# Designing a minibinder against an MqsR family toxin

The surface this binder covers is built around a helix near the target's N-terminus, where hydrophobic and charged side chains lie side by side, together with neighboring loops and strands. The target is a type II toxin-antitoxin system MqsR family toxin from Bacillales, possibly just one domain of it.

Target sequence: MPRIAEPREIIDFLTAVKHVAARPGGFDLIPRKETLNVLAEHGWGRSFPRTVVRSLTIRNYSHTDADRDRPGEIWVFGTRIQSVSFYIKLKLDRVDGRHMVRCLSFHPEREGMEPLRFPYQVP

The starting binder, 94 residues long: MTLEELADEIFSLFKDFFERERKKEKGRKALKLLDIIKREYEKRSFPFLEENGSEKERVENFLIKGENLYNYMDNKDEEVEEAFKKIERELEKK

Here is the predicted structure of the unmutated complex.
Amino acid sequence: MPRIAEPREIIDFLTAVKHVAARPGGFDLIPRKETLNVLAEHGWGRSFPRTVVRSLTIRNYSHTDADRDRPGEIWVFGTRIQSVSFYIKLKLDRVDGRHMVRCLSFHPEREGMEPLRFPYQVP
Amino acid sequence: MTLEELADEIFSLFKDFFERERKKEKGRKALKLLDIIKREYEKRSFPFLEENGSEKERVENFLIKGENLYNYMDNKDEEVEEAFKKIERELEKK
Repeated sequence: MPRIAEPREIIDFLTAVKHVAARPGGFDLIPRKETLNVLAEHGWGRSFPRTVVRSLTIRNYSHTDADRDRPGEIWVFGTRIQSVSFYIKLKLDRVDGRHMVRCLSFHPEREGMEPLRFPYQVP
Repeated sequence: MTLEELADEIFSLFKDFFERERKKEKGRKALKLLDIIKREYEKRSFPFLEENGSEKERVENFLIKGENLYNYMDNKDEEVEEAFKKIERELEKK
């Protein structure tokens, strides 16, 4: 079951993500079929998810999952782009002593997925 | 403005806003979190961030943390938003 992180944890995570993603080589878009298809369908470059991630706030936070196979956690966010809810999975990874942002998913929310929760969205 | 002056302005901006919200639970929590973030700024100990980053980067990260804490609050304040966007623009000039 996914957990709901405390605001402090989310603020710390997002600050690190935005900082690391701004550096050369700091943002790695994982080339999943679903992610690449949506980019192609919209004519978006592979840098577009990085731009979206840089705009995320705590209001976009959904939930945090354990990584099934390795250390660390997977952080799930949602945002609306052109009136469609997008599902965004992020992980802070360490490679050779420095952090890297892995964007594991960037695609529309679909039936059968763990639902986006938005615990800190303002009513 | 110097980077140190911008950092002081960041703290004052968000502190003033959260103080106006102090009667609410989120406002009180935001004040406590802002104090923690300020101490981490002073000690160069932001979680997941390198201690030896540039001073510009450190002030930028302080602003980002303040903005995210602001977005935790239930209320919006257009003047506060304009103010931290102005600080962001000043930082970009550095």

Binding has not been measured, and every structure and outcome here comes from computational prediction.

The binder meets the target with its second and third helices, the loop between them and a short stretch after the third. Each candidate makes one substitution in the current lead, which at first is the starting design.

## The end of the third helix

The first candidate changes binder tyrosine 72 to alanine. The tyrosine rests against the target's Pro7, Ile58 and Tyr120. Computed binding goes down sharply, and no reliable complex emerges. A methyl group probably cannot fill the space that the ring occupies among these side chains.

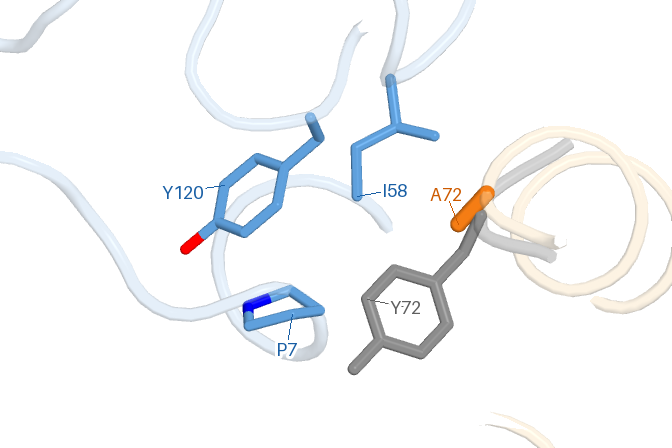
Tyrosine 72 to alanine, overlaid on the lead's pose, with the old side chain gray, the new one orange, and target Pro7, Ile58 and Tyr120 blue. These views use one predicted model apiece and draw its polar contacts as dashes; the text follows the consensus of the predictions, so the two can differ.

Changing the same tyrosine 72 to histidine puts a different ring in that spot. The predicted loss is large, and the binder's placement is again uncertain. Histidine is smaller and more polar, which suggests that aromaticity alone is not enough.

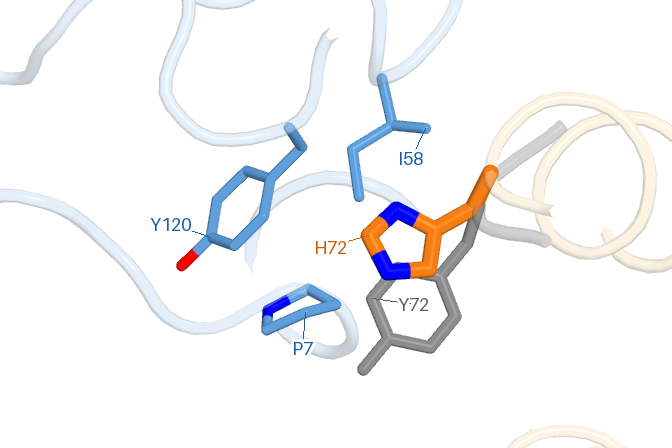
Tyrosine 72 to histidine, with target Pro7, Ile58 and Tyr120.

## The connecting loop and second helix

In the loop, binder leucine 49 touches the target's Ala16 and His19. Substituting leucine 49 to methionine is expected to reduce affinity. The methionine holds no consistent contact, and although binder Asn68 gains hydrogen bonds, binder Lys29 and Tyr72 lose contacts. The more flexible chain may settle less readily on this patch.

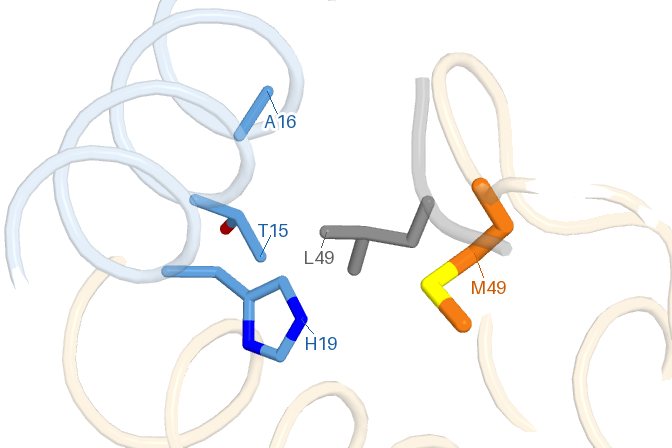
Leucine 49 to methionine, with target Thr15, Ala16 and His19.

Next comes binder glutamate 40 to serine. The glutamate forms a salt bridge with target Arg8 but also lies near the like-charged target Asp12. The substitution is computed to be strongly unfavorable. Serine makes no lasting contact, and binder Pro47 and Leu49 slip off target Asp12 and Ala16. The attraction to Arg8 apparently outweighs any repulsion from Asp12.

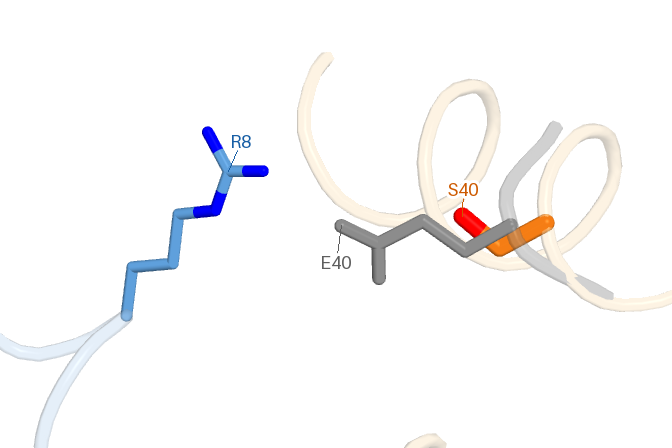
Glutamate 40 to serine, with target Arg8.

## Along the third helix

Binder lysine 65 lies across the target's Ile11 and Thr15 and pairs its charge with Asp12. With lysine 65 to glutamate, computed binding falls steeply and the complex has no dependable arrangement. The likely cause is that a salt bridge gives way to repulsion between carboxylates.

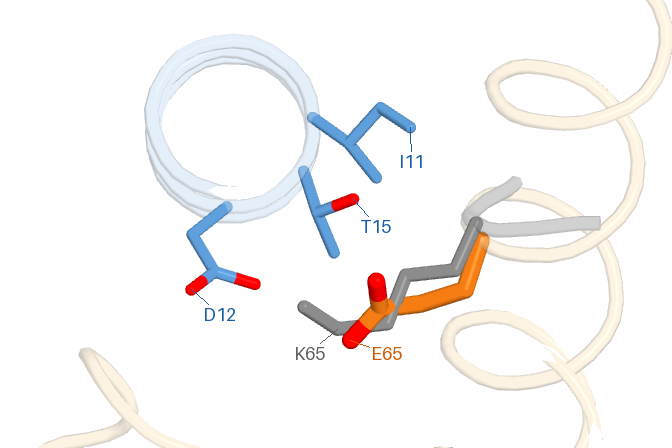
Lysine 65 to glutamate, with target Ile11, Asp12 and Thr15.

Another candidate takes binder tyrosine 72 to valine, at the site formed by target Pro7, Ile58 and Tyr120. It is far inferior by the score and yields no trustworthy pose. Valine is hydrophobic but short, so reach seems to matter as well as greasiness.

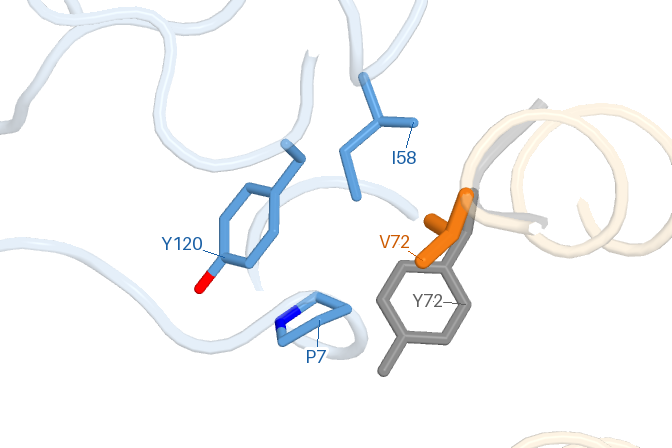
Tyrosine 72 to valine, with target Pro7, Ile58 and Tyr120.

Binder tyrosine 70 only grazes target Arg59. Changing tyrosine 70 to proline brings a large predicted loss, with no well-defined complex. Proline lacks the backbone NH that a helix needs, so it probably distorts the segment carrying binder Asn71 and Tyr72.

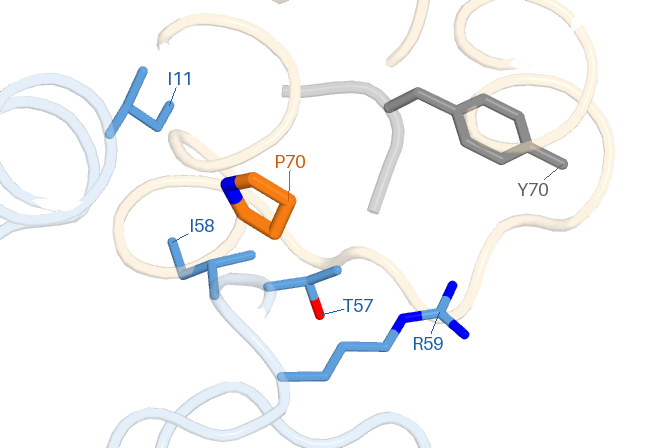
Tyrosine 70 to proline, overlaid on the lead's pose, with target Ile11, Thr57, Ile58 and Arg59.

Binder isoleucine 64 sits against the target's Thr15 and Lys18. Substituting isoleucine 64 to leucine is expected to enhance affinity, and this candidate becomes the current lead. Leucine touches the same residues, while binder Asn68 gains hydrogen bonds to both and binder Lys29 and Asn61 give up contacts. Those hydrogen bonds also appear with methionine 49, so they are not a sufficient explanation. Leucine branches farther from the backbone and may simply fit the helix and this surface better.

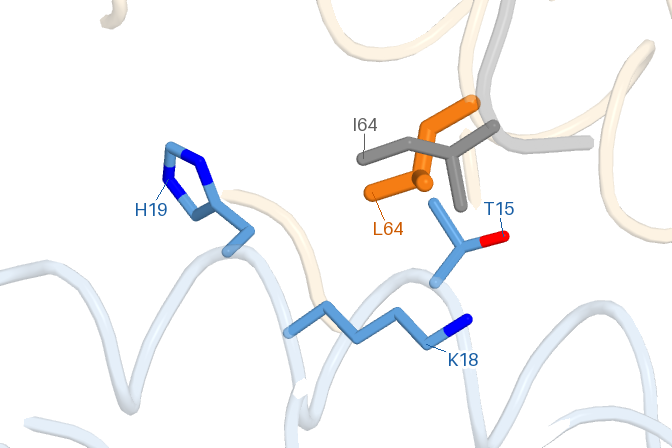
Isoleucine 64 to leucine, with target Thr15, Lys18 and His19.

The next substitution is binder asparagine 71 to histidine. The asparagine leans on target Thr57, and its backbone hydrogen-bonds to target Arg59. Computed binding goes up substantially, so His71 joins Leu64 in the current lead. Histidine keeps both interactions. Elsewhere, binder Lys29 returns to target Glu6 and Pro7, and the backbone of binder Phe48 bonds to target His99. The ring may cover Thr57 more fully, though the local contacts do not explain so large a gain.

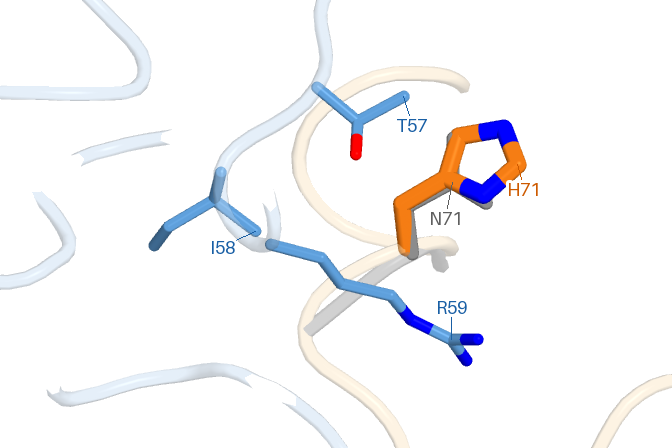
Asparagine 71 to histidine, with target Thr57, Ile58 and Arg59.

## Around the target's His99 and His19

Binder glutamate 50 brushes the target's Gly97 and His99. Shortening glutamate 50 to aspartate leaves predicted affinity about the same, and the lead keeps glutamate. Aspartate forms a salt bridge with target Arg94 and hydrogen bonds with His99, while binder Phe48 trades its contacts with target Ala16 and His99 for others. The loop seems to exchange one arrangement for an equally good one.

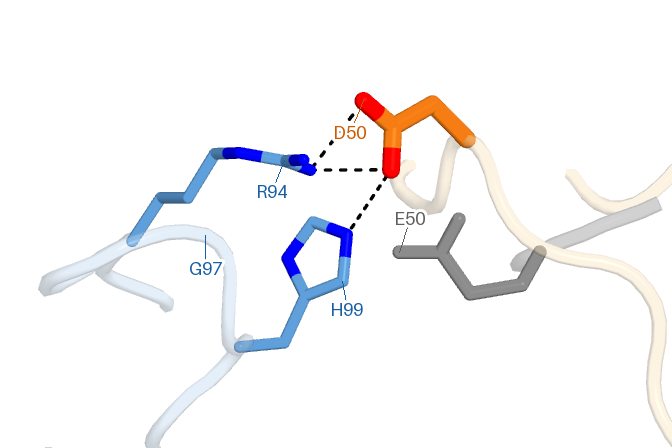
Glutamate 50 to aspartate, with target Arg94, Gly97 and His99.

Binder asparagine 61 touches target His19 and hydrogen-bonds to it. Changing asparagine 61 to tyrosine is computed to be favorable, and Tyr61 is carried into the current lead. The tyrosine spreads over target Thr15, Ala16 and His19 and hydrogen-bonds to the Ala16 backbone. Binder Glu57 now bonds to His19, while binder Leu49 leaves Ala16 and Lys29 disengages. A broad ring with a polar tip plausibly suits this stretch, where a small alanine leaves room.

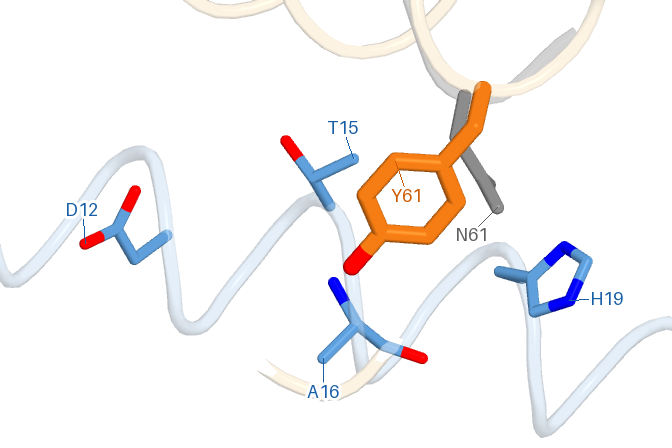
Asparagine 61 to tyrosine, with target Asp12, Thr15, Ala16 and His19.

## The third helix and the stretch beyond it

In this lead, binder tyrosine 72 contacts the target's Pro7 and Ile58. The candidate with tyrosine 72 to glutamate is expected to reduce affinity greatly. Glutamate lies against target Thr57 and Ile58 and makes hydrogen bonds to the Ile58 backbone and Arg59, but it leaves Pro7 uncovered. As with alanine, histidine and valine, the missing feature is probably a large, mostly nonpolar ring.

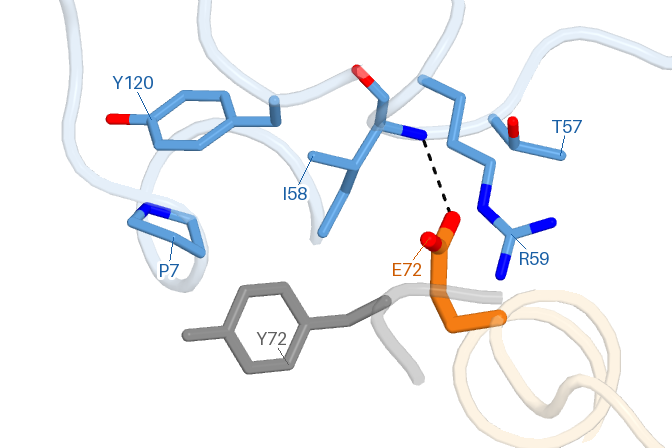
Tyrosine 72 to glutamate, with target Pro7, Thr57, Ile58, Arg59 and Tyr120.

Binder leucine 64 now touches target His19 as well as Thr15 and Lys18. Enlarging leucine 64 to phenylalanine gives a predicted loss. The ring reaches target Leu14 but loses His19, which binder Glu57 also leaves. Taken with the isoleucine result, this suggests a site that is particular about shape and does not reward extra bulk.

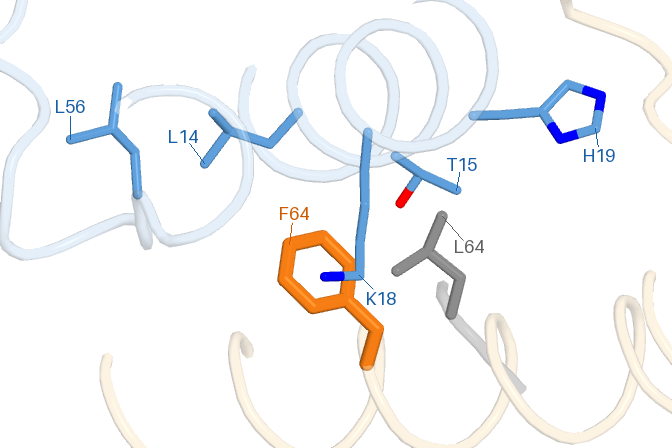
Leucine 64 to phenylalanine, with target Leu14, Thr15, Lys18, His19 and Leu56.

Just past the helix, binder aspartate 74 rests on target Val122. With aspartate 74 to glutamate, computed binding hardly moves, and the substitution is not kept. Glutamate holds the same contact, and binder Lys29 regains target Glu6 and Pro7. This edge position seems indifferent to the added length.

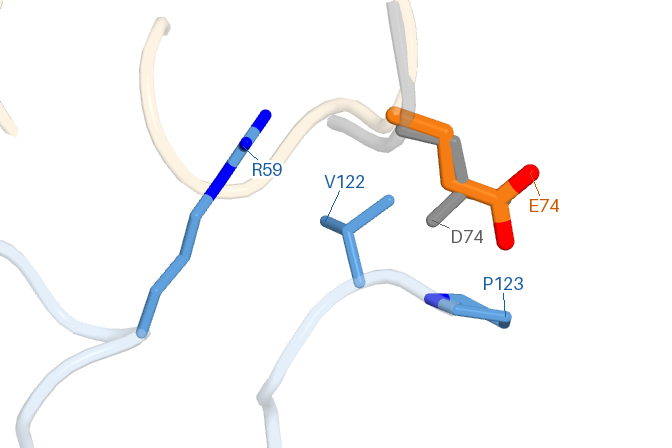
Aspartate 74 to glutamate, with target Arg59, Val122 and Pro123.

Binder methionine 73 hydrogen-bonds to target Arg59 through its backbone. Trimming methionine 73 to glycine is roughly neutral by the score, so the lead stands. The hydrogen bond survives, although binder Asp74 loses target Val122. A bond made by the main chain presumably has little need of the side chain.

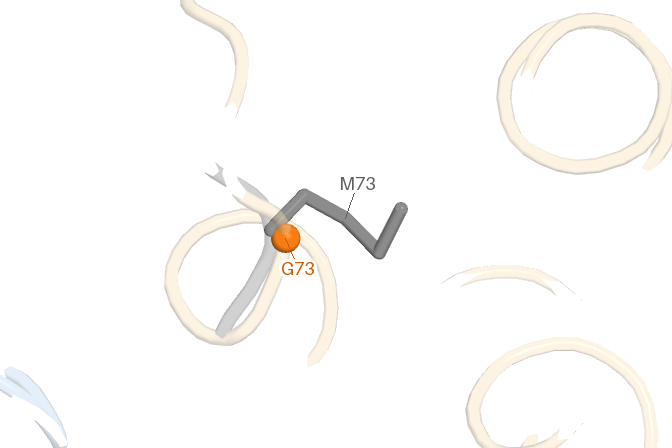
Methionine 73 to glycine, with no target residue near enough to draw.

Binder leucine 69 lies against target Ile11. Changing leucine 69 to arginine is computed to be highly unfavorable. Arginine still touches Ile11, but binder Ile36 and Glu40 both lose target Arg8. A positive charge near Arg8 may repel it and unsettle its contacts with the second helix.

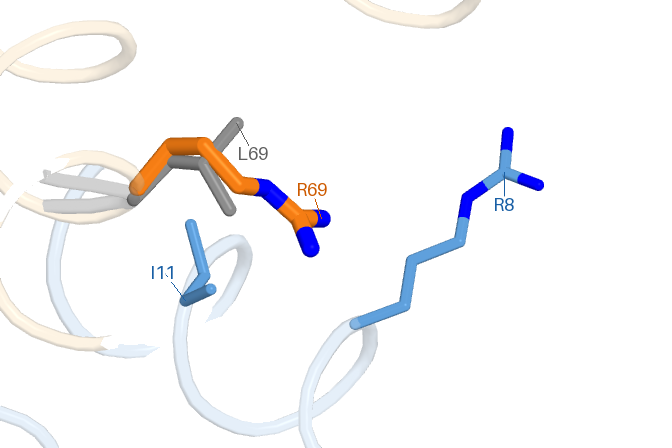
Leucine 69 to arginine, with target Arg8 and Ile11.

## The rim at His19

Binder glutamate 57 both touches and hydrogen-bonds to target His19. Substituting glutamate 57 to leucine makes no appreciable difference to predicted affinity, and glutamate stays. Leucine keeps the contact without the hydrogen bond, and binder Tyr61 loses some packing on target Ala16. The bond probably adds little at a rim where water can compete.

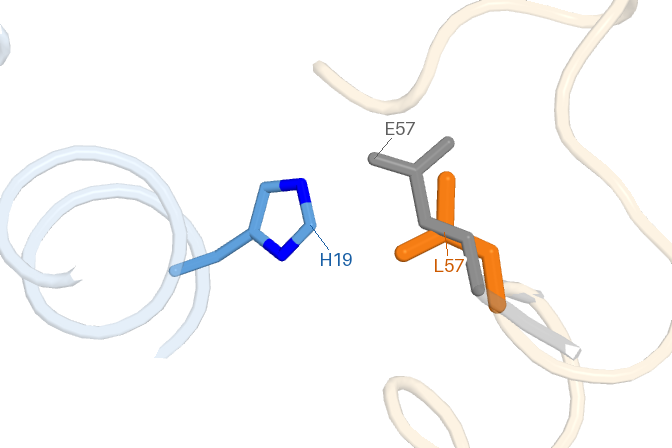
Glutamate 57 to leucine, with target His19.

Binder leucine 49 now contacts only target His19. With leucine 49 to glutamine, computed binding is essentially level, and the lead is unchanged. Glutamine just skims target His19 and Arg23. Other contacts reshuffle, with binder Lys29 engaging and the Glu40 salt bridge lapsing. Methionine is costly here in the starting design, so the tolerance may reflect Tyr61 now covering Ala16, though that is not tested directly.

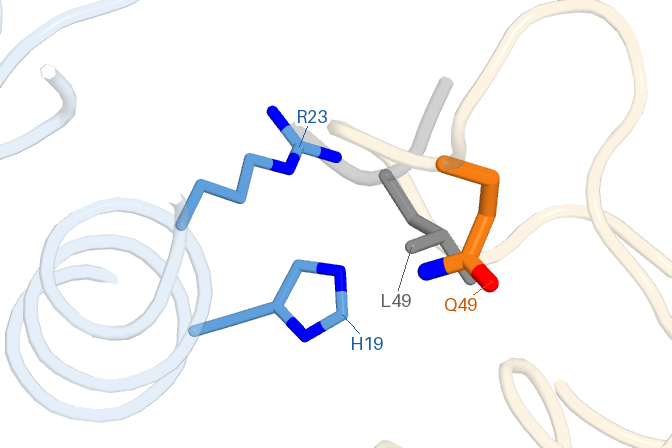
Leucine 49 to glutamine, with target His19 and Arg23.

## What this target wants

The best design combines isoleucine 64 to leucine, asparagine 71 to histidine and asparagine 61 to tyrosine. It is far superior to the start by the score, and its interface is predicted with confidence.

Final sequence: MTLEELADEIFSLFKDFFERERKKEKGRKALKLLDIIKREYEKRSFPFLEENGSEKERVEYFLLKGENLYHYMDNKDEEVEEAFKKIERELEKK

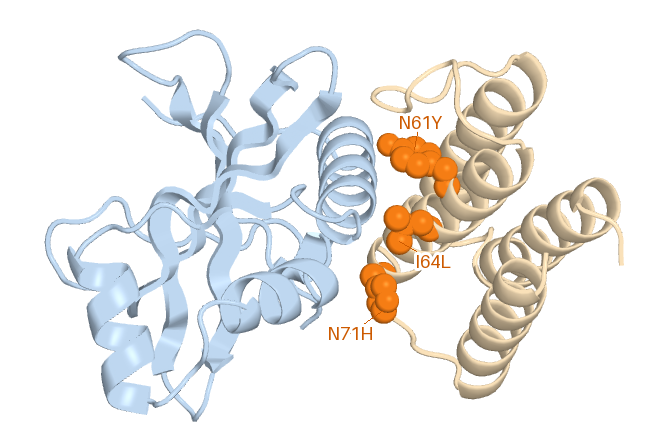
The final complex, with the target pale blue, the binder pale orange and the side chains that differ from the start as orange spheres.

The predictions favor an interface carried by the binder's third helix. They prefer tyrosine at 61 over target Thr15, Ala16 and His19, leucine at 64 beside Thr15 and Lys18, and histidine at 71 against Thr57. Position 72 needs its large aromatic ring on target Pro7 and Ile58, and position 69 does better with nonpolar leucine on Ile11. The favored charges complement the target, with binder Lys65 facing Asp12 and binder Glu40 facing Arg8.

Binder positions 50, 57, 73 and 74 tolerate the substitutions tried, while position 49 gives mixed results. The predictions argue against small or charged residues at 72, proline within the third helix, phenylalanine at 64, a negative charge at 65, a positive charge at 69, and loss of the carboxylate at 40.